# Side-chain edits to a nanobody against an adenine-specific DNA methyltransferase

A helical surface that mixes aromatic and aliphatic side chains with carboxylates poses a chemical problem: a binder must cover the nonpolar groups without stripping water from charges it cannot compensate. The site considered here, on a site-specific DNA-methyltransferase (adenine-specific), is such a surface.

The target sequence, possibly one domain of the enzyme, is: MANKYQITNQKQLREAFWQFCDECGIDYTGKKTKFNLDLNMTFNDWKDGLQKDGVISDKLCFRALLY

The starting nanobody (VHH) is: QVQLQESGGGLVAAGGSLRLSCAASGNTFSRYSYGWYRQAPGKERELVASIYLPDITNYADSVKGRFTISRDNAKNTVYLAMASLKPEDTAVYYCAAGEMTPYGGLRRYPSEYDYWGQGTQVTVSS

All structures and binding effects described here are computed predictions, not measurements. Residues are numbered sequentially along each chain, without an antibody scheme. Each variant is made from and compared with the baseline, the best design so far.

## Pro102His

Pro102His, in CDR3, is expected to enhance affinity and becomes the baseline. The starting design has no reliable placement, whereas His102 rests against target Asp45 and shares a backbone hydrogen bond with target Trp46. Histidine may suit this polar surface better than proline, although there are no earlier contacts to compare.

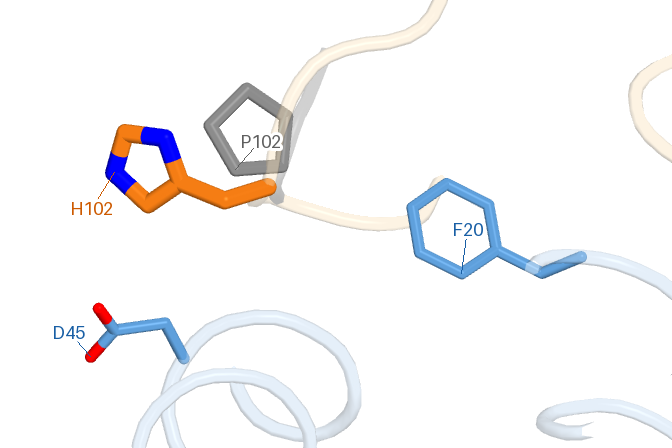
Pro102His near target Phe20 and Asp45, with the old side chain gray, the new one orange and target residues blue. Only one of the repeated predictions is pictured each time, with dashes for its possible hydrogen bonds; some don't hold up in repeat predictions, and the text doesn't count them.

## Tyr52Ser and Gly104Asn

The pair Tyr52Ser (CDR2) and Gly104Asn (CDR3) is disfavored by the calculation and discarded. In the baseline, Tyr52 lies against target Trp46 and Leu50, and both it and the Gly104 backbone hydrogen-bond to that tryptophan. The variant cannot be placed confidently, perhaps because serine removes aromatic surface or asparagine crowds the loop.

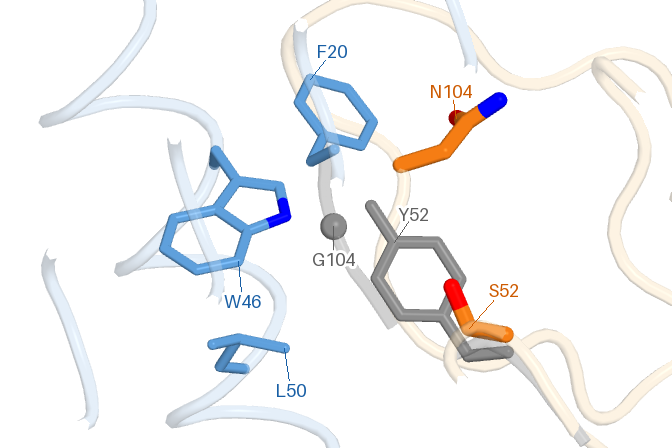
Tyr52Ser and Gly104Asn with target Phe20, Trp46 and Leu50.

## Ser30Thr and Met100Lys

Together, Ser30Thr (CDR1) and Met100Lys (CDR3) are expected to enhance affinity, and both are carried forward. Ser30 only grazes target Glu23, whereas threonine packs against it and hydrogen-bonds to its backbone. Lys100 preserves methionine's contacts with target Phe20 and Cys24 and adds a salt bridge to the same glutamate. A hydrocarbon stem ending in a positive charge plausibly suits this acid-edged nonpolar patch, but neither edit is isolated.

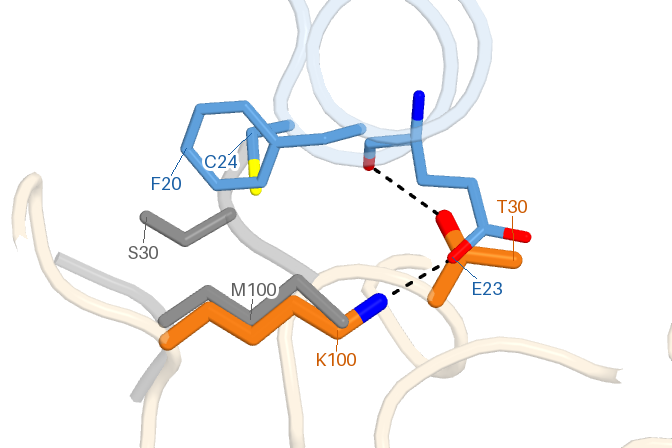
Ser30Thr and Met100Lys with target Phe20, Glu23 and Cys24.

## Leu106Tyr

Leu106Tyr, in CDR3, leaves predicted affinity about the same and is not retained. Its backbone hydrogen bond to target Asp53 persists, while its packing shifts from target Val55 to that aspartate. With Tyr52 packing reduced and the Gly104 backbone bonds lost, the larger ring seems to rearrange the interface without net benefit.

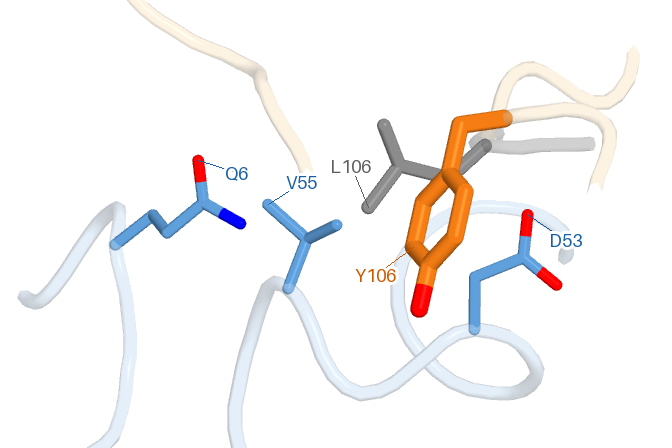
Leu106Tyr with target Gln6, Asp53 and Val55.

## Thr57Gln and Gly105Asn

Combining Thr57Gln (CDR2) with Gly105Asn (CDR3) makes little computed difference, so the baseline stands. Position 57 bonds to target Gln6 through its backbone, which either residue can supply. Gly105 brushes target Gly49, Leu50 and Asp53, and asparagine brushes only the last.

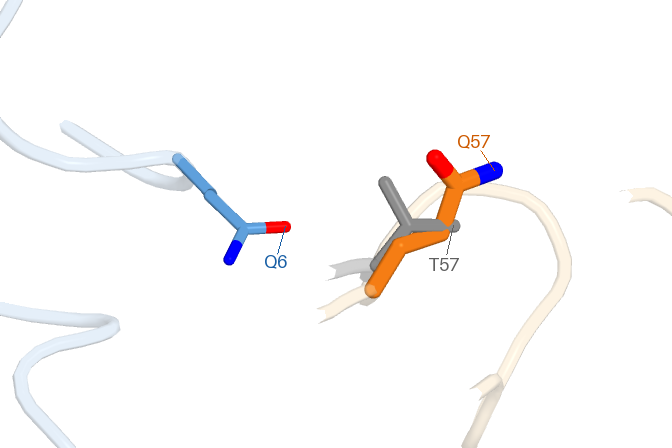
Thr57Gln beside target Gln6.

## Tyr52Phe, Leu53Lys, Tyr103Val and Gly105Tyr

The variant carrying Tyr52Phe and Leu53Lys in CDR2, with Tyr103Val and Gly105Tyr in CDR3, is expected to reduce affinity sharply and is rejected. No dependable complex emerges. Phenylalanine lacks the hydroxyl with which Tyr52 probably bonds to target Trp46, and lysine brings charge to where Leu53 meets target Ala16, Gln19 and Phe20. The two CDR3 positions make only light contact in the baseline, though their edits may also contribute.

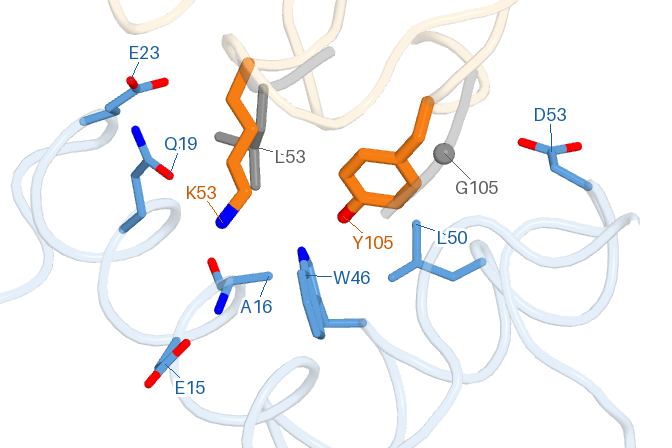
Leu53Lys and Gly105Tyr, laid onto the baseline pose, near target Ala16, Gln19, Leu50 and Asp53.

## Arg31Lys, Leu53Arg, Lys100Tyr and Gly104Asp

Arg31Lys (CDR1), Leu53Arg, Lys100Tyr and Gly104Asp are strongly disfavored by the calculation as a set, and none is kept. The nanobody's placement becomes uncertain, including the contact of position 31 with target Cys24. Possible causes are the loss of the Lys100 salt bridge, a bulky cation in place of the packed Leu53, and a new carboxylate close to target Trp46 and Leu50.

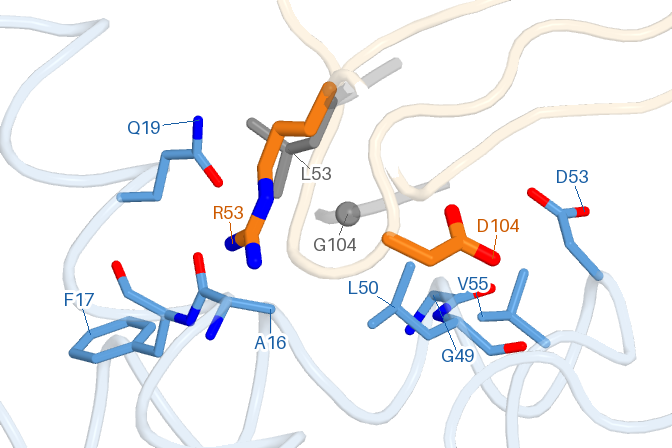
Leu53Arg and Gly104Asp, laid onto the baseline pose, near target Ala16, Gln19, Leu50 and Asp53.

## Tyr103Ala

Predicted affinity is essentially unchanged by Tyr103Ala, which is not adopted. Tyrosine only skims target Asp45, Trp46 and Gly49, and alanine still skims the first two. The ring therefore appears dispensable.

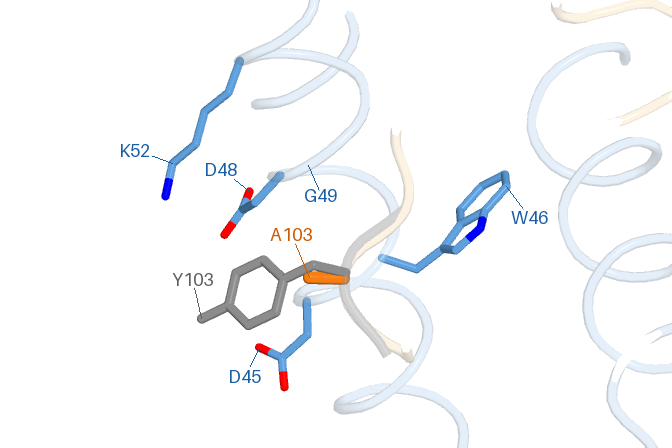
Tyr103Ala with target Asp45, Trp46 and Gly49.

## Tyr103Arg

Tyr103Arg is neither favored nor disfavored by the calculation, and the baseline remains. Arginine makes fuller contact with target Asp45 but approaches the like charge of target Lys52. That repulsion, with packing lost at binder Tyr52 and Ile56, may cancel any gain.

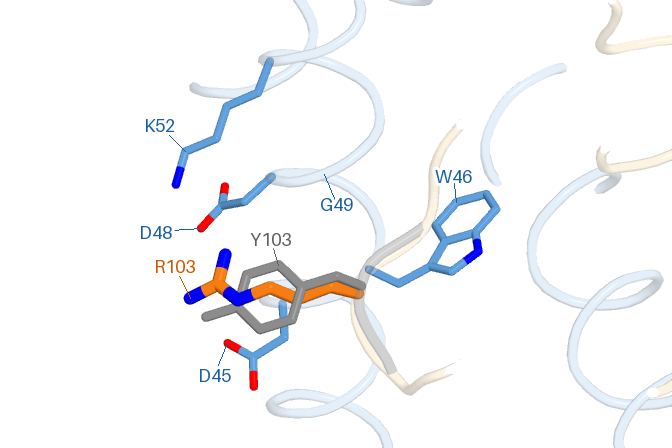
Tyr103Arg with target Asp45, Asp48 and Lys52.

## Tyr52His

Tyr52His is expected to reduce affinity and is set aside. Histidine keeps both the contact with target Phe20 and the hydrogen bond to target Trp46, but no longer packs against the tryptophan. Binder Pro54, Gly104 and Arg108 also lose interactions. The hydrogen bond alone thus seems insufficient without tyrosine's larger ring.

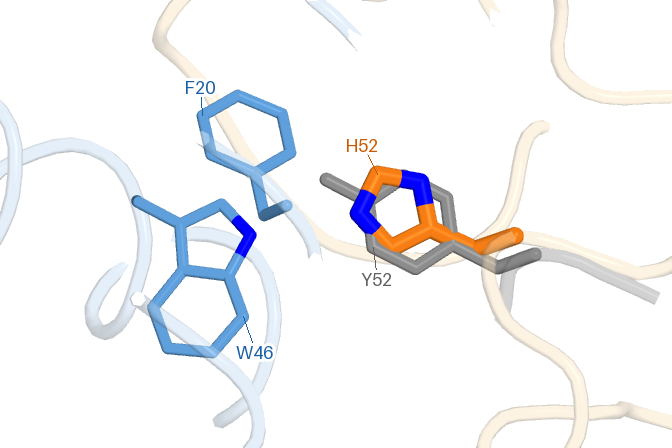
Tyr52His with target Phe20 and Trp46.

## Leu53Val

With Leu53Val, a large reduction in affinity is expected, so leucine stays. Leucine covers target Ala16, Gln19 and Phe20, whereas the valine variant finds no convincing placement. Both are hydrophobic, which points to shape: valine is shorter, branches next to the backbone and may not reach the helix.

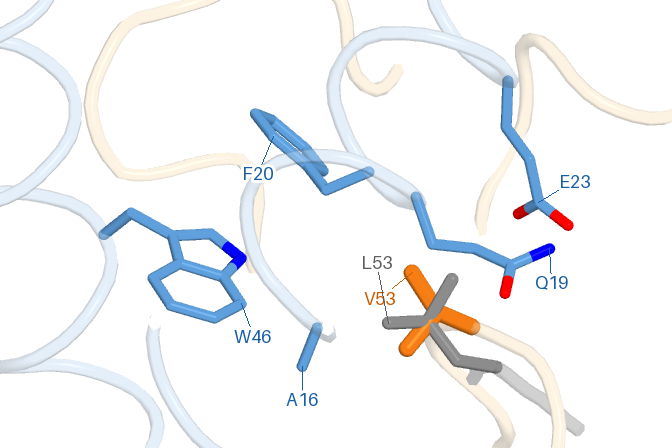
Leu53Val with target Ala16, Gln19 and Phe20.

## Asp55Glu and Gly105Ser

Asp55Glu (CDR2) and Gly105Ser have no appreciable joint effect in the calculation and are not carried forward. Position 55 remains peripheral. Ser105 gains a hydrogen bond to target Asp53, and binder Arg108 gains a salt bridge to it, while Gly104 loses its bond to target Leu50. The new polar contacts may only repay the cost of displacing water.

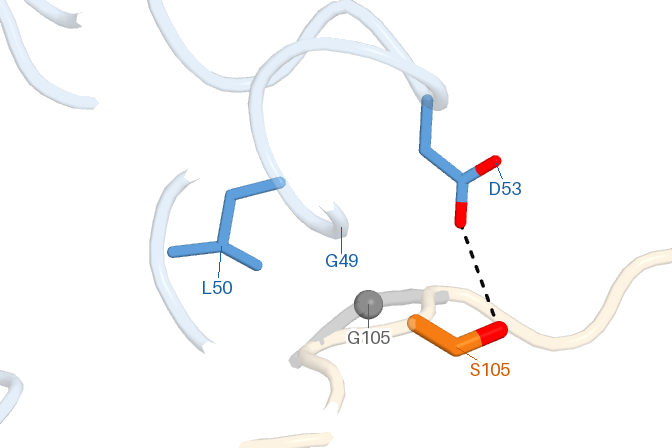
Gly105Ser with target Gly49, Leu50 and Asp53.

## Tyr103Thr

Tyr103Thr is expected to leave affinity much as it is, and the baseline holds. Tyrosine's glancing contacts give way to a backbone hydrogen bond with target Gly49, but Gly104 loses its bonds to target Trp46 and Leu50. The exchange appears roughly even.

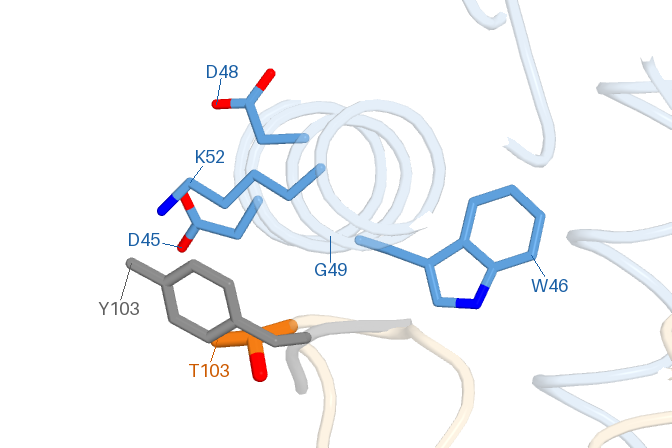
Tyr103Thr with target Asp45, Trp46 and Gly49.

## Tyr103Lys and Tyr109Arg

The CDR3 edits Tyr103Lys and Tyr109Arg are favored by the calculation and enter the baseline. Lys103 packs against target Asp45, which tyrosine only skims, while position 109 has no persistent contact before or after. Added positive charge may complement the acidic site. Since arginine at 103 alone brings no gain, however, the contacts do not settle the cause.

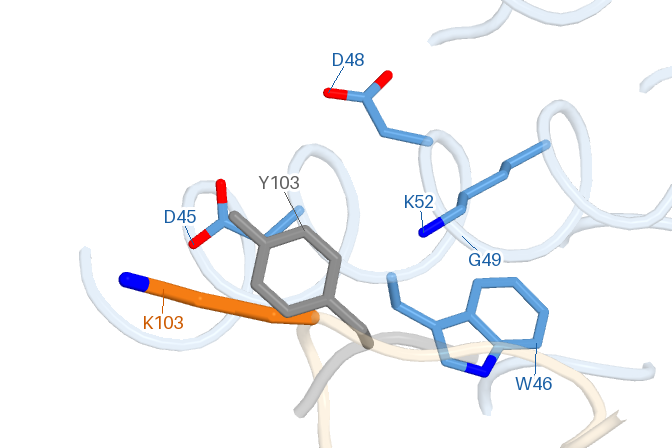
Tyr103Lys with target Asp45, Asp48 and Lys52.

## Asp55Asn

Asp55Asn scarcely alters predicted affinity and is not kept. Both residues lightly touch target Gln6, and asparagine also grazes target Gln19. Charge at this edge position seems unimportant.

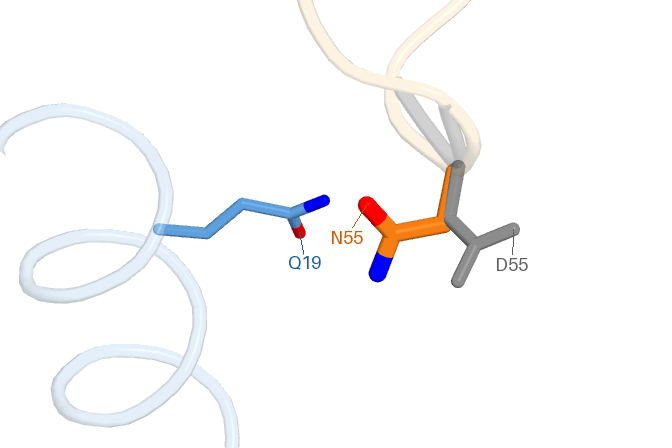
Asp55Asn beside target Gln19.

## Thr30Ser, Pro54Thr, Lys100Arg and Thr101Ser

In combination, Thr30Ser, Pro54Thr (CDR2), Lys100Arg and Thr101Ser (CDR3) are expected to reduce affinity greatly and are discarded. The modelled complex is no longer reliable. The edits alter Thr30 and Lys100, both partners of target Glu23, and remove a rigid proline lying against target Gln19, while Thr101 has little contact to lose. Several modest disturbances may add up.

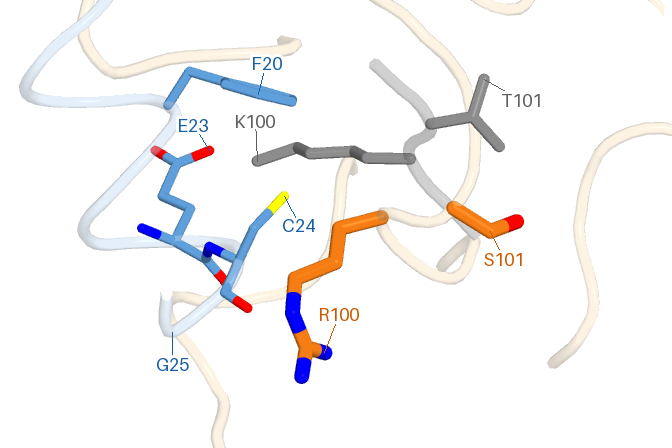
Lys100Arg and Thr101Ser with target Phe20, Glu23 and Cys24.

## Leu53Gln, Gly98Ala, Leu106Tyr and Arg107Gly

Leu53Gln, joined by Gly98Ala, Leu106Tyr and Arg107Gly in CDR3, is favored by the calculation, and all four pass into the baseline. Gln53 gives up much of leucine's packing but stays against target Gln19 and hydrogen-bonds to the backbone of target Ala16 and Phe20. Tyr106 extends leucine's contact with target Asp53 across target Gly49 and Leu50, and bonds to the backbone of target Trp46.

Positions 98 and 107 make no lasting contact before or after. Because Leu106Tyr alone is neutral in an earlier baseline, these edits may help by reshaping the loop, but no single edit can be credited.

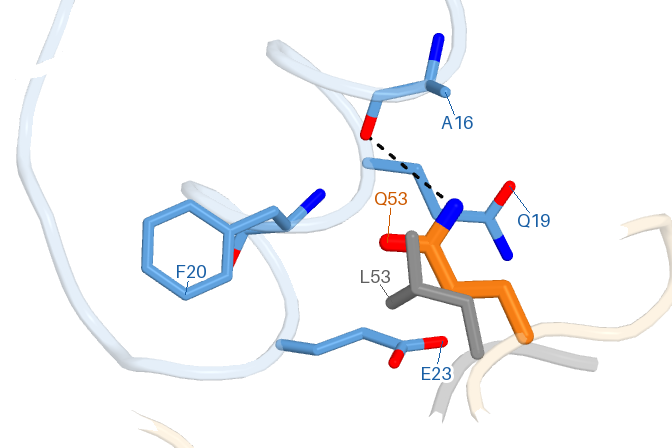
Leu53Gln with target Ala16, Gln19, Phe20 and Glu23.

## Thr30Ser and His102Pro

Thr30Ser and His102Pro, which restore two starting residues, are expected to reduce affinity and are rejected. Serine still touches target Glu23 but loses the hydrogen bond to its backbone. Proline keeps the contacts with target Phe20 and Thr42 and the backbone bond to target Trp46, yet gives up target Asp45. Either loss could contribute.

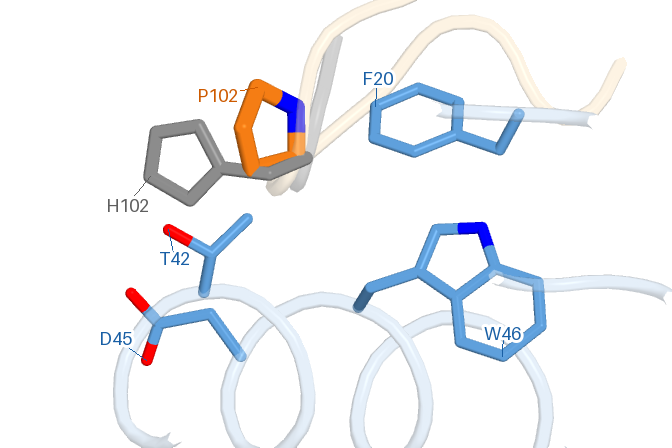
His102Pro with target Phe20, Thr42, Asp45 and Trp46.

## The accumulated edits

The best design carries Ser30Thr, Leu53Gln, Gly98Ala, Met100Lys, Pro102His, Tyr103Lys, Leu106Tyr, Arg107Gly and Tyr109Arg. The calculation strongly favors it over the start and models its interface with confidence.

Its sequence is: QVQLQESGGGLVAAGGSLRLSCAASGNTFTRYSYGWYRQAPGKERELVASIYQPDITNYADSVKGRFTISRDNAKNTVYLAMASLKPEDTAVYYCAAAEKTHKGGYGRRPSEYDYWGQGTQVTVSS

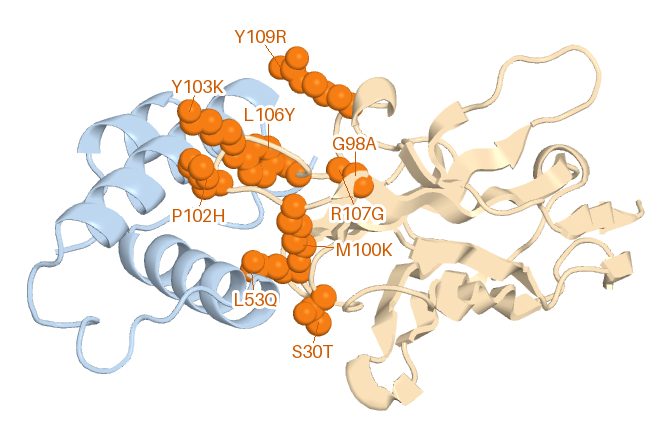
The final complex, with the target pale blue, the binder pale orange and side chains that differ from the start as orange spheres.

The predictions favor a binder that covers the nonpolar helical surface and meets the surrounding acids with polar or basic groups. Thr30, Lys100 and framework Arg71 engage target Glu23, while His102 and Lys103 meet target Asp45. Arg108 and Arg109 lie against target Asp53, with Arg109 forming a salt bridge in the final model.

Binder position 52 is best served, among the residues tried, by tyrosine, a large ring that can also hydrogen-bond to target Trp46. Position 53 appears to need an uncharged side chain with the reach of leucine or glutamine. Tyrosine at 106 covers target Gly49 and Leu50 in the final loop context, whereas binder positions 55 and 57 tolerate the changes tried.

The predictions argue against valine at binder position 53, a smaller residue at 52 and proline at 102. With less certainty, because these edits occur only in combinations, they also discourage placing a cation at 53 or replacing Lys100 or Gly104.